Q: Which surface of the target does this binder cover? The target is a truncated transcription regulator from Lactococcus garvieae, and the design is a 94-residue minibinder.

Target: MINEVMTMGILLNNYQHQLKSLTASELSAFTLMDNQPELILSMNLTSLAQKLCSSNSTLIRLCQKLGFAGFSDFKSEVKRIIEQTKYLSHSSLFESYRFFFNEILPNINRDKLNILRKK

Starting binder: PPPDETDEEIAERLRRRLELKLLLQRLFPRLLPFLERLIADNPPDNIEEILYTAFYRFYQFRQDVKQRFERDPDAVDNDDVRDEFEDLLEDLAN

Predicted complex (target, then binder):
């Protein structure tokens, strides 16, 4: 959950200029991966395609349109980007962001959260 | 159910959703330099409450914009979203 929040949106931030070349199927897969980029690191191509309700060929074409030879090359670069983001995490601005999502957001008043979600 | 959309119409709606997501991602970092300046001029006793209020208001702003987009994508304009964010910053300053 916390790691997902910290990595959400990294694909969009890095590949925004390729969106116009993507089909609806590729955009749908891209959106789901951008919401949870860690899945790319932890899953092989077939498992990821099944998780995203997509296909191996759609994910391969998506990777190629993003500038990669295939899924393995894409996974390696996503790993590098995620690790780079963690390396920069000690800035005062980034520490304030981490403090909010780790300490404040989970403890927000439950009455205000009833509309959104409860657990 | 939604109207019959072509593949191109679906792709455009998904693309616009991603573009809005990117805009909101880029607005969030602008919140923190503003708060740093506000705190630096006369640091308050309750820094945690100031950060809580600012971040929670941005979270609500983000959720509201996303919900309006899902209701009617054509009603959400990026320049209006930017103006609403500037209004949020002014409210936080008061």
């Amino acid at each position: 959950m916390i790691n997902e929040v910290m990595t959400m949106g990294i694909l969009l931030n890095n590949y925004q200029h390729q969106l116009k070349s993507l089909t609806a199927s590729e955009l749908s897969a891209f959106t789901l991966m951008d919401n949870q980029p860690e899945l790319i690191l932890s899953m092989n191509l077939t498992s990821l395609a099944q998780k995203l309700c997509s296909s191996n060929s759609t994910l391969i074409r998506l990777c190629q349109k993003l500038g990669f030879a295939g899924f393995s090359d894409f996974k390696s670069e996503v790993k590098r980007i995620i690790e780079q983001t963690k390396y920069l995490s000690h800035s005062s601005l980034f520490e304030s962001y981490r403090f909010f999502f780790n300490e404040i957001l989970p403890n927000i008043n439950r009455d205000k959260l009833n509309i959104l979600r409860k657990k | 159910p939604p109207p019959d959309e072509t593949d191109e119409e679906i792709a455009e709606r998904l693309r616009r959703r991603l573009e809005l997501k990117l805009l909101l991602q880029r607005l969030f970092p602008r919140l923190l330099p503003f708060l740093e300046r506000l705190i630096a001029d006369n640091p308050p006793d309750n820094i945690e409450e100031i950060l809580y209020t600012a971040f929670y208001r941005f979270y609500q702003f983000r959720q509201d914009v996303k919900q309006r987009f899902e209701r009617d994508p054509d009603a959400v304009d990026n320049d209006d979203v930017r103006d609403e964010f500037e209004d949020l910053l002014e409210d936080l300053a008061n």

A: A mostly helical surface rich in hydrophobic side chains. Binder helix 1 lies across target Leu12, Leu19, Leu27 and Phe30, while helix 2 covers target Phe100, Ile104 and Ile108. All structures and binding outcomes here are computed, not measured. Each variant is compared with the reference, the best design so far.

Q: Take binder mutations Gln25Leu, Arg26Gln and Tyr52Asn. Gln25 hydrogen-bonds to target Gly9's backbone, Arg26 to target Gln16, and Tyr52 touches target Ile104 and Ile108. True or false: predicted binding changes very little.

A: True, so the reference stays. The binder shifts, both hydrogen bonds disappear, and Asn52 meets target Phe100 and Ile104. Those bonds seem dispensable.

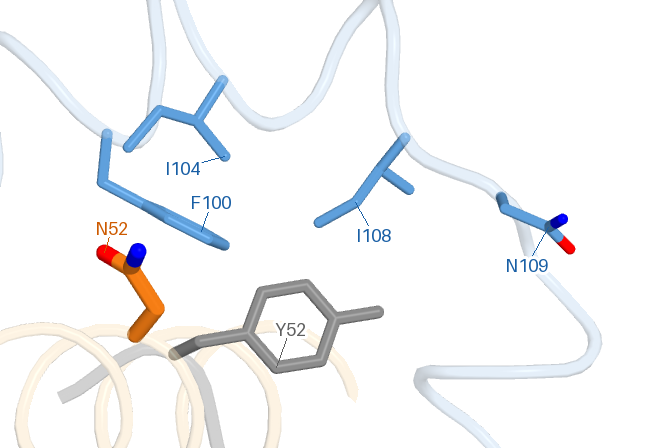
Tyr52Asn, with the old side chain gray, the new one orange, and target Phe100, Ile104 and Ile108 blue. Dashes in these pictures mark polar contacts in a single prediction; the text goes by what most predictions agree on, which may be fewer bonds.

Q: What do Lys21Val, Gln25Tyr and Leu32Trp do to affinity? Lys21 touches target Leu12, salt-bridges to Asp34 and hydrogen-bonds to Asn35. Gln25 meets target Gly9, and Leu32 grazes target Leu93 and Ser96.

A: They sharply reduce predicted affinity, leaving no reliable binding position. Valine cannot replace lysine's charge pairing, a plausible cause, though the bulky aromatics may contribute.

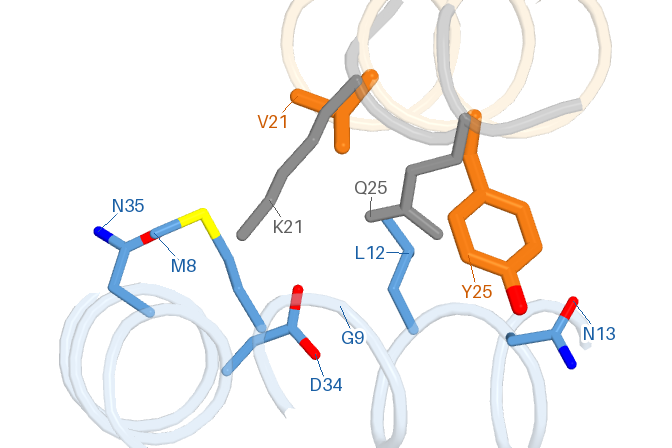
Gln25Tyr and Lys21Val, overlaid on the reference pose, near target Gly9, Asp34 and Asn35.

Q: Ala11 rests against target Ala24, Leu22 against target Leu12 and Gln16, and Arg26 bonds to that glutamine. Does a variant with Ala11Tyr, Leu22Val and Arg26Gln hold on as well?

A: No, its predicted hold is far weaker and its placement uncertain. Tyrosine may crowd alanine's small space, or valine may fall short of leucine's partners.

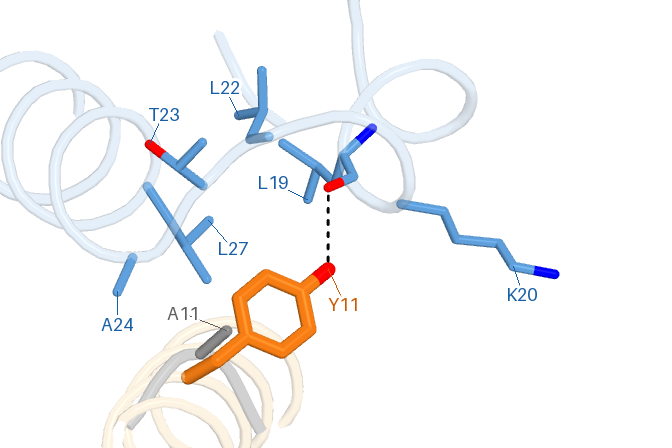
Ala11Tyr near target Thr23, Ala24 and Leu27.

Q: Arg15Lys, Glu36Gln and Phe55Tyr: keep or toss? Arg15 bonds to target Leu19's backbone and lies against target Leu19, Lys20 and Leu27. Glu36 has no steady partner; Phe55 touches target Ser96 and Phe100.

A: Toss; predicted binding worsens. The pose moves, and Lys15 retains only target Leu27. Tyr55 hydrogen-bonds to target Ser96, but that may not offset losing arginine's reach to the backbone.

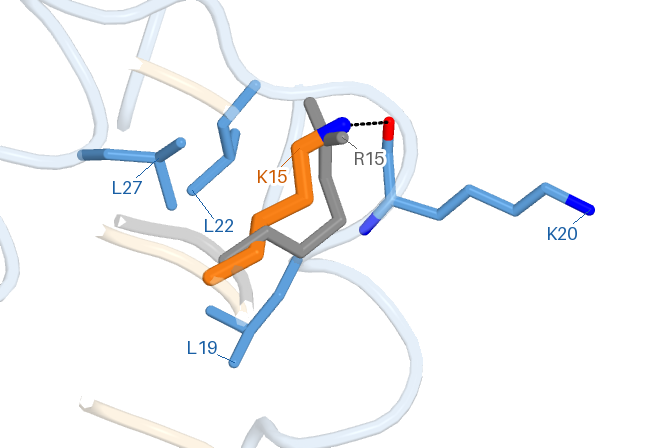
Arg15Lys beside target Leu19, Lys20 and Leu27.

Q: Glu19 has no steady contact, and Gln25 bonds to target Gly9. True or false: Glu19Tyr with Gln25Leu makes little difference.

A: False; predicted binding improves, and this becomes the reference. Tyr19 settles against target Leu19, while Leu25 brushes target Met8 and Gly9. Binder Arg15 adds a bond to target Leu22's backbone, and binder Glu49 reaches target Leu116. Covering a leucine with an aromatic ring plausibly helps, though neither mutation is isolated.

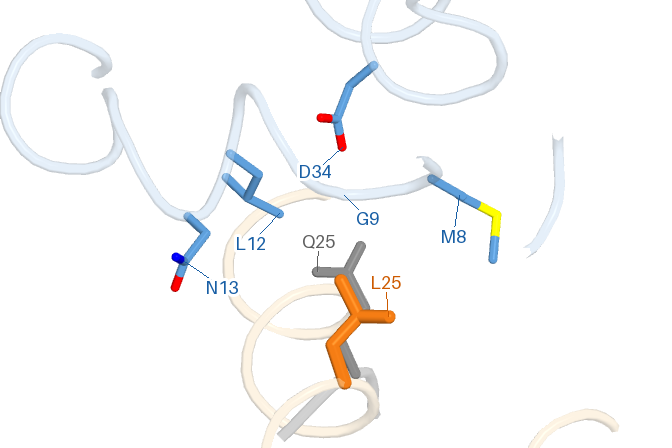
Gln25Leu near target Met8, Gly9 and Leu12.

Q: What happens to affinity with Leu22Met, Leu31Tyr and Leu51Phe? Binder Leu22 touches target Leu12 and Gln16, Leu31 has no steady partner, and Leu51 skims target Ser96.

A: Predicted affinity falls steeply. Yet Met22 keeps the same partners, Tyr31 gains none, and binder Phe51 and Phe55 reach target Phe100 and Phe101, respectively. The contacts don't explain the loss.

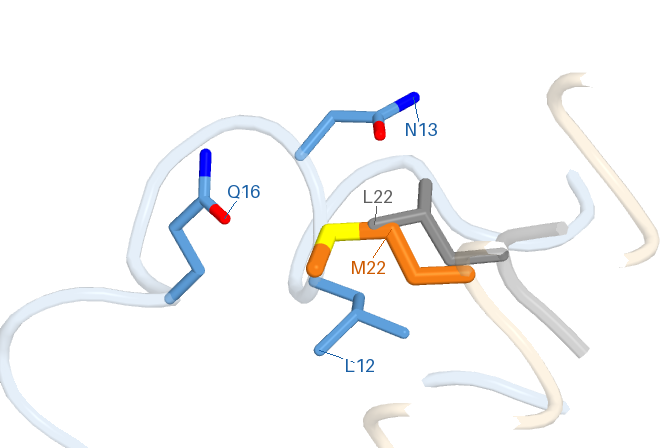
Leu22Met beside target Leu12, Asn13 and Gln16.

Q: Phe28 lies against target Tyr97, and Tyr59 against target Leu105. Does the binder hold on as well with Phe28Gln and Tyr59Glu?

A: Yes, about as well in the prediction; the reference stands. Both contacts vanish, but the binder shifts and its Leu32 takes up target Tyr97, perhaps compensating.

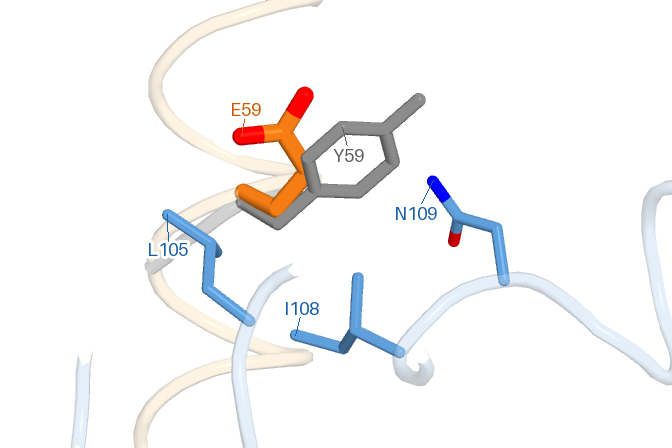
Tyr59Glu near target Leu105 and Ile108, with the old binder overlaid on the new pose.

Q: Leu14Tyr with Glu36Met: keep or toss? Leu14 sits on target Ala24, Leu27 and Ser28, and in this reference Glu36 hydrogen-bonds to target Ser92.

A: Toss; modelled binding weakens. The pose shifts, Tyr14 loses target Ala24, Met36 lacks the hydrogen bond, and binder Leu32 leaves target Leu93. Either the ring's bulk or the missing bond could be responsible.

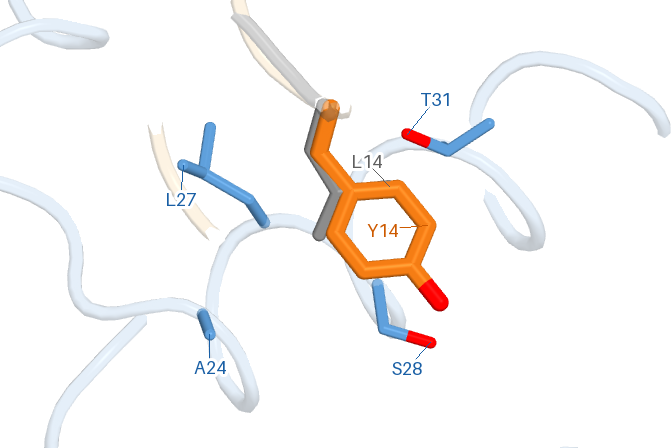
Leu14Tyr near target Ala24, Leu27 and Ser28, with the old binder overlaid on the new pose.

Q: Now Leu14Tyr, Arg15Tyr and Tyr56Met. Leu14 and Arg15 share target Leu27, Arg15 bonds to the backbone of target Leu19 and Leu22, and Tyr56 touches target Ile108 and Leu113. True or false: binding hardly changes.

A: False; predicted binding deteriorates greatly, with no dependable pose. Tyrosine probably cannot reproduce arginine's backbone bonds, although the other mutations may share the blame.

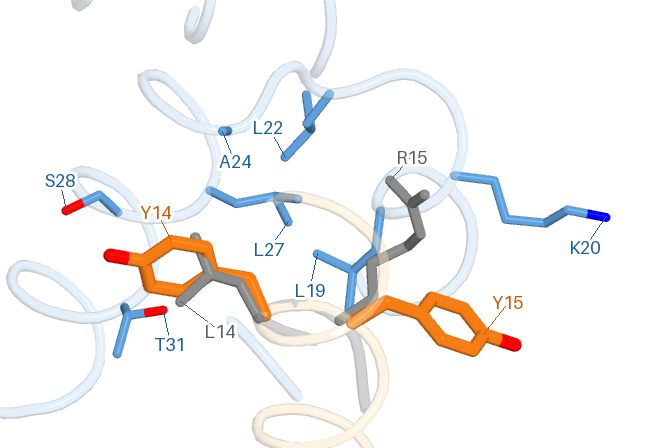
Arg15Tyr and Leu14Tyr, overlaid on the reference pose, near target Leu19, Leu22 and Leu27.

Q: How do Asp7Glu, Ile10Arg and Arg62Lys affect affinity? Asp7 grazes target Ala24, Ile10 rests on it, and Arg62 brushes target Phe101.

A: They raise predicted affinity, making this the new reference. Glu7 and Arg10 meet target Ala24 much as their predecessors do, and Lys62 has no steady partner. These contacts leave the gain unexplained.

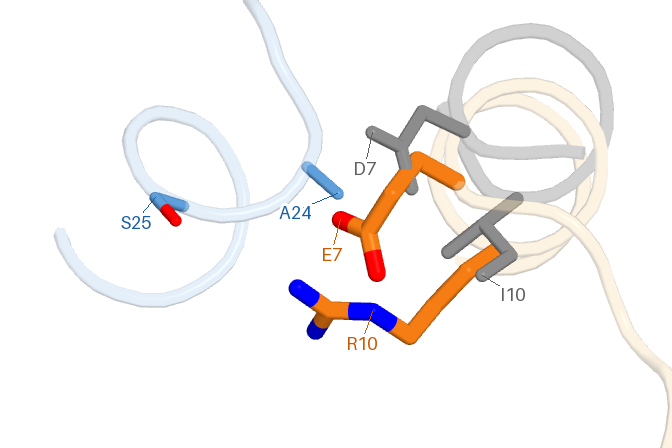
Ile10Arg and Asp7Glu beside target Ala24 and Ser25.

Q: Arg26 now only skims target Asn13 and Gln16, Tyr59 touches target Leu105, and Asp72, in a binder loop, has no steady contact. Does the hold survive Arg26Gln, Tyr59Asp and Asp72Ala?

A: No, it is predicted to be much weaker. Gln26 grazes target Asn13 and Asp59 loses contact. The pose shifts, taking binder Tyr52 and Tyr56 off target Ile108. Helix 2 may be seated less well, but no single mutation is clearly responsible.

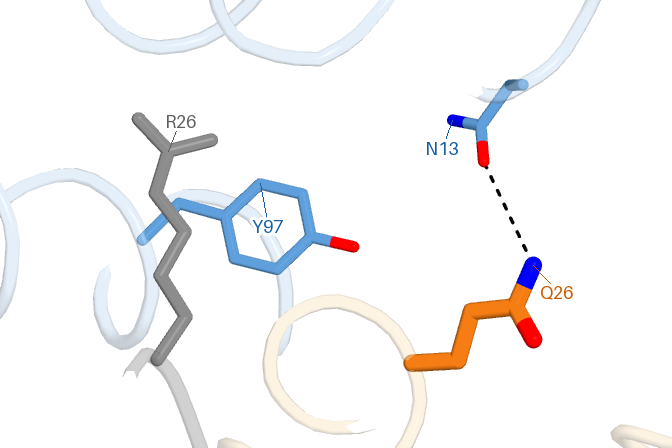
Arg26Gln near target Asn13 and Tyr97, with the old binder overlaid on the new pose.

Q: Glu12Asp, Glu48Gln and Tyr52Asn: keep or toss? Neither glutamate has a steady partner. Tyr52 touches target Ile104, Ile108 and Leu113 and bonds to target Asn109's backbone.

A: Either; predicted binding is about level, so the reference remains. Asp12 and Gln48 stay unengaged, Asn52 merely brushes target Phe100 and Ile104, and binder Glu36 meets target Leu93. Tyr52 apparently matters less than its contacts suggest.

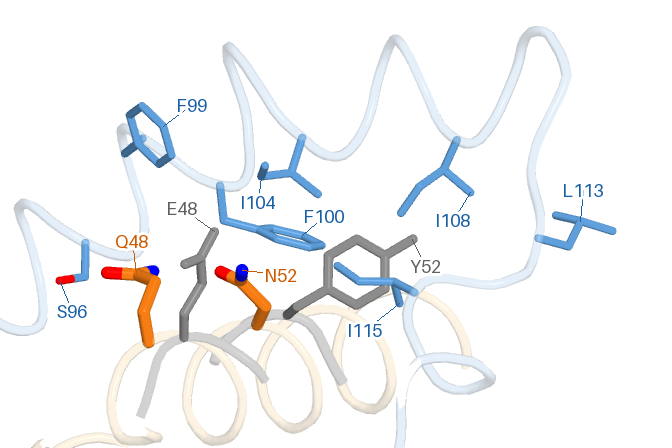
Tyr52Asn and Glu48Gln near target Phe100, Ile104 and Ile108.

Q: True or false: Phe28Gln with Tyr59Asp, replacing the rings on target Tyr97 and Leu105, changes binding very little.

A: True, as modelled, and the reference is unchanged. In a shifted pose, Gln28 hydrogen-bonds to target Asn102, Asp59 has no partner, and binder Phe55 leaves target Ser96 and Phe100. The new bond may offset some lost packing.

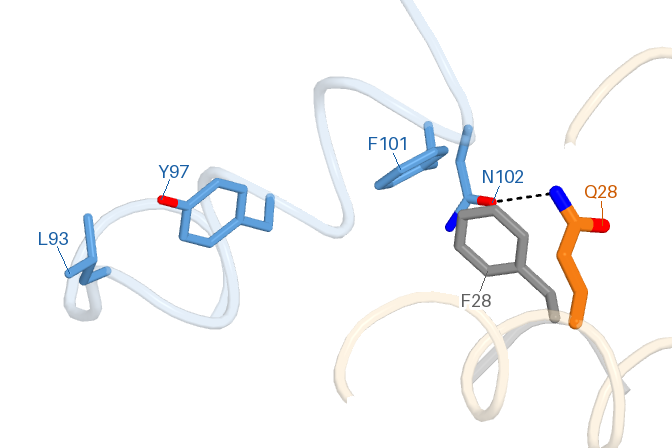
Phe28Gln near target Tyr97, Phe101 and Asn102.

Q: What does Tyr52Asn with Asn78Leu do to affinity? Tyr52 covers the patch around target Ile108; Asn78, on binder helix 3, has no steady contact.

A: It leaves predicted affinity about the same and isn't carried forward. The binder shifts, and neither new residue steadily touches the target, again suggesting that this tyrosine is replaceable.

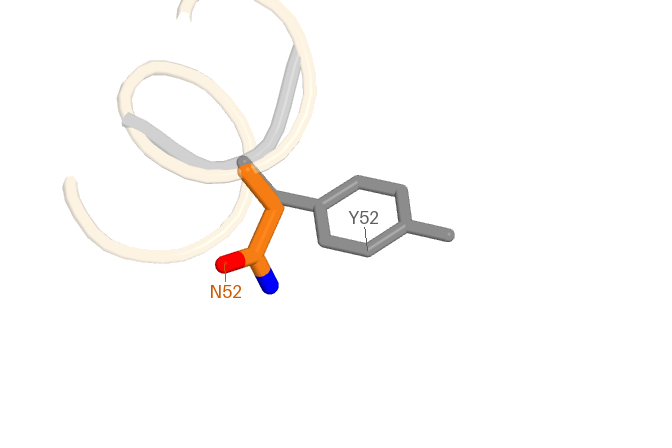
Tyr52Asn, with the old binder overlaid on the new pose and no target residue close enough to draw.

Q: Leu18 nestles among target Leu12, Leu19, Phe30 and Thr31. Pro29 grazes target Leu93, and Leu32 rests on it. Does a variant with Leu18Val, Pro29Glu and Leu32Val hold on as well?

A: No, the expected hold is far poorer, with no trustworthy placement. Shorter valine may underfill Leu18's hydrophobic site, though replacing proline could also reshape the helix.

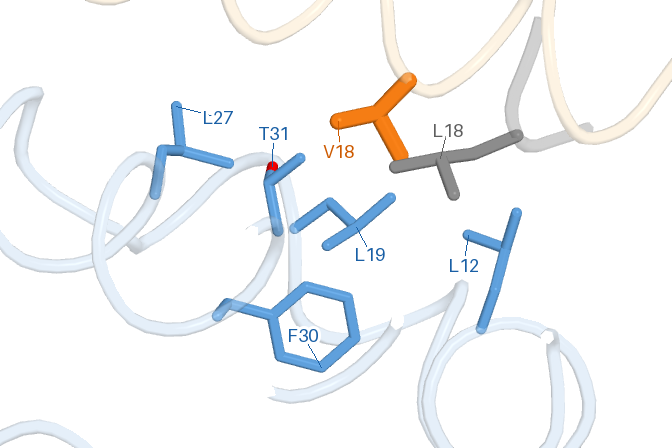
Leu18Val among target Leu12, Leu19, Phe30 and Thr31.

Q: Lys21Ile, Arg26Asn and Tyr52Val: keep or toss? Lys21 pairs with target Asp34 and Asn35, Arg26 skims target Asn13 and Gln16, and Tyr52 sits by target Ile108.

A: Toss; computed binding worsens drastically, and the pose is unresolved. Since positions 26 and 52 tolerate other replacements, losing lysine's salt bridge and hydrogen bond is the leading suspect.

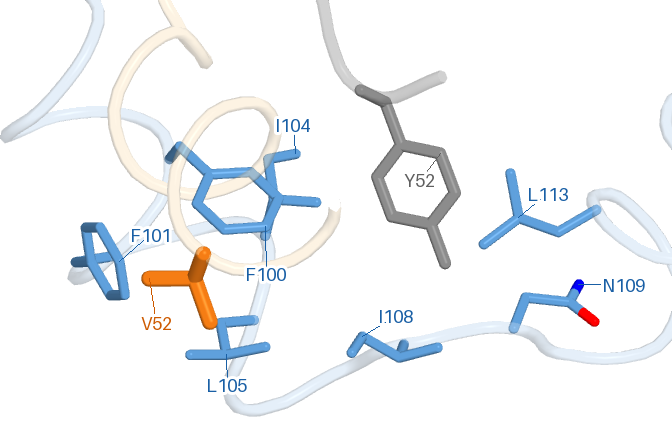
Tyr52Val, overlaid on the reference pose, near target Ile104, Ile108 and Leu113.

Q: Ala11 touches target Ala24, Leu18 fills the site by target Phe30, and Glu48 has no steady partner. True or false: Ala11Ser, Leu18Ile and Glu48Gln barely alter binding.

A: False; predicted binding deteriorates severely, and no convincing pose emerges. Isoleucine branches nearer the backbone than leucine and may fit badly, while polar serine may not suit alanine's contact. Both also favor helices less.

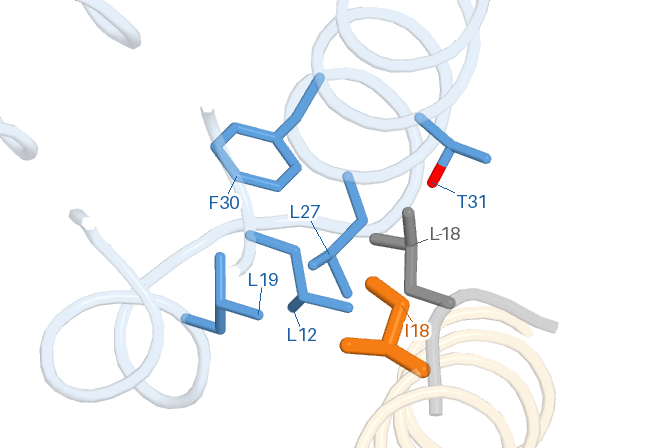
Leu18Ile among target Leu12, Leu19, Phe30 and Thr31.

Q: How does affinity respond to Leu14Ile and Leu51Ile? Leu14 touches target Ala24 and Leu27; Leu51 now has no steady contact.

A: Predicted affinity hardly moves, so the reference stays. Ile14 keeps target Leu27, Ile51 brushes target Leu93 and Ser96, and binder Tyr56 loses target Leu113. Position 14 seems to accept a similarly sized aliphatic side chain.

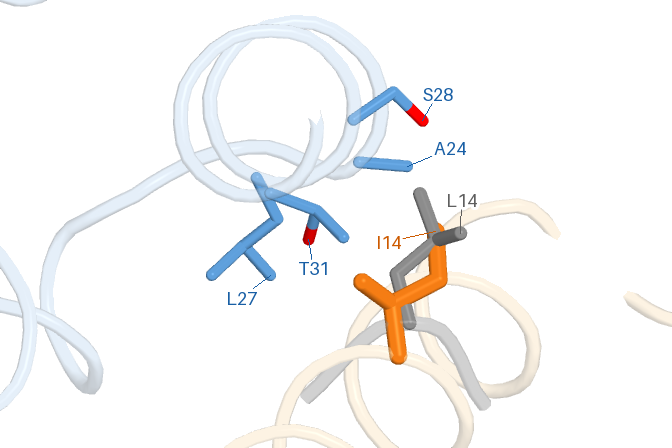
Leu14Ile near target Ala24, Leu27 and Ser28.

Q: Arg15 bonds to the backbone of target Leu19 and Leu22, and Lys21 pairs with target Asp34 and Asn35. With Arg15Tyr and Lys21Ile, does the binder hold on as well?

A: No, its predicted hold is far weaker, and it cannot be placed reliably. The likely cause is losing polar anchors on helix 1, though their shares cannot be separated.

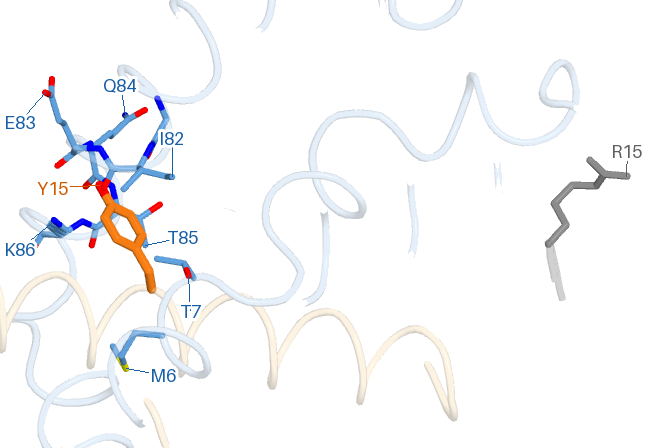
Arg15Tyr, overlaid on the reference pose, with target Met6, Thr7 and Ile81 through Lys86.

Q: Which design comes out best overall?

A: The one carrying Glu19Tyr and Gln25Leu plus Asp7Glu, Ile10Arg and Arg62Lys. It is predicted to bind better than the start, with a confidently modelled interface.

Its sequence: PPPDETEEERAERLRRRLYLKLLLLRLFPRLLPFLERLIADNPPDNIEEILYTAFYRFYQFKQDVKQRFERDPDAVDNDDVRDEFEDLLEDLAN

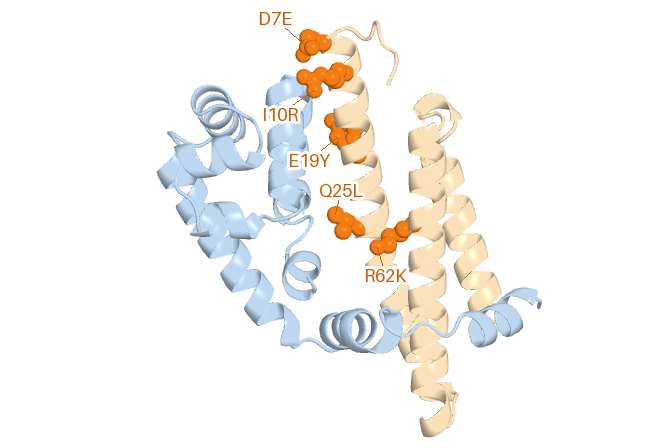
The final complex, with the target pale blue, the binder pale orange, and side chains that differ from the start as orange spheres.

Q: So what does this target want from a binder?

A: The predictions favor an interface carried by helix 1, although grouped mutations make each assignment an inference. They favor arginine at 15 to reach the backbone of target Leu19 and Leu22, leucine at 18 to fill the site by target Phe30, and lysine at 21 to pair with target Asp34 and Asn35. Around these, they favor small alanine at 11, leucine or isoleucine at 14, and leucine at 22, with tyrosine at 19 a plausible addition.

On helix 2, binder Phe55 and Tyr56 cover target Phe100 and Ile108, but their necessity is unproven. The binder's rings at 28, 52 and 59 can give way to polar residues in some combinations at little predicted cost. The changes to avoid, on these predictions, are replacing Arg15 or Lys21, putting valine or isoleucine at 18, and forcing large rings into 11 or 14.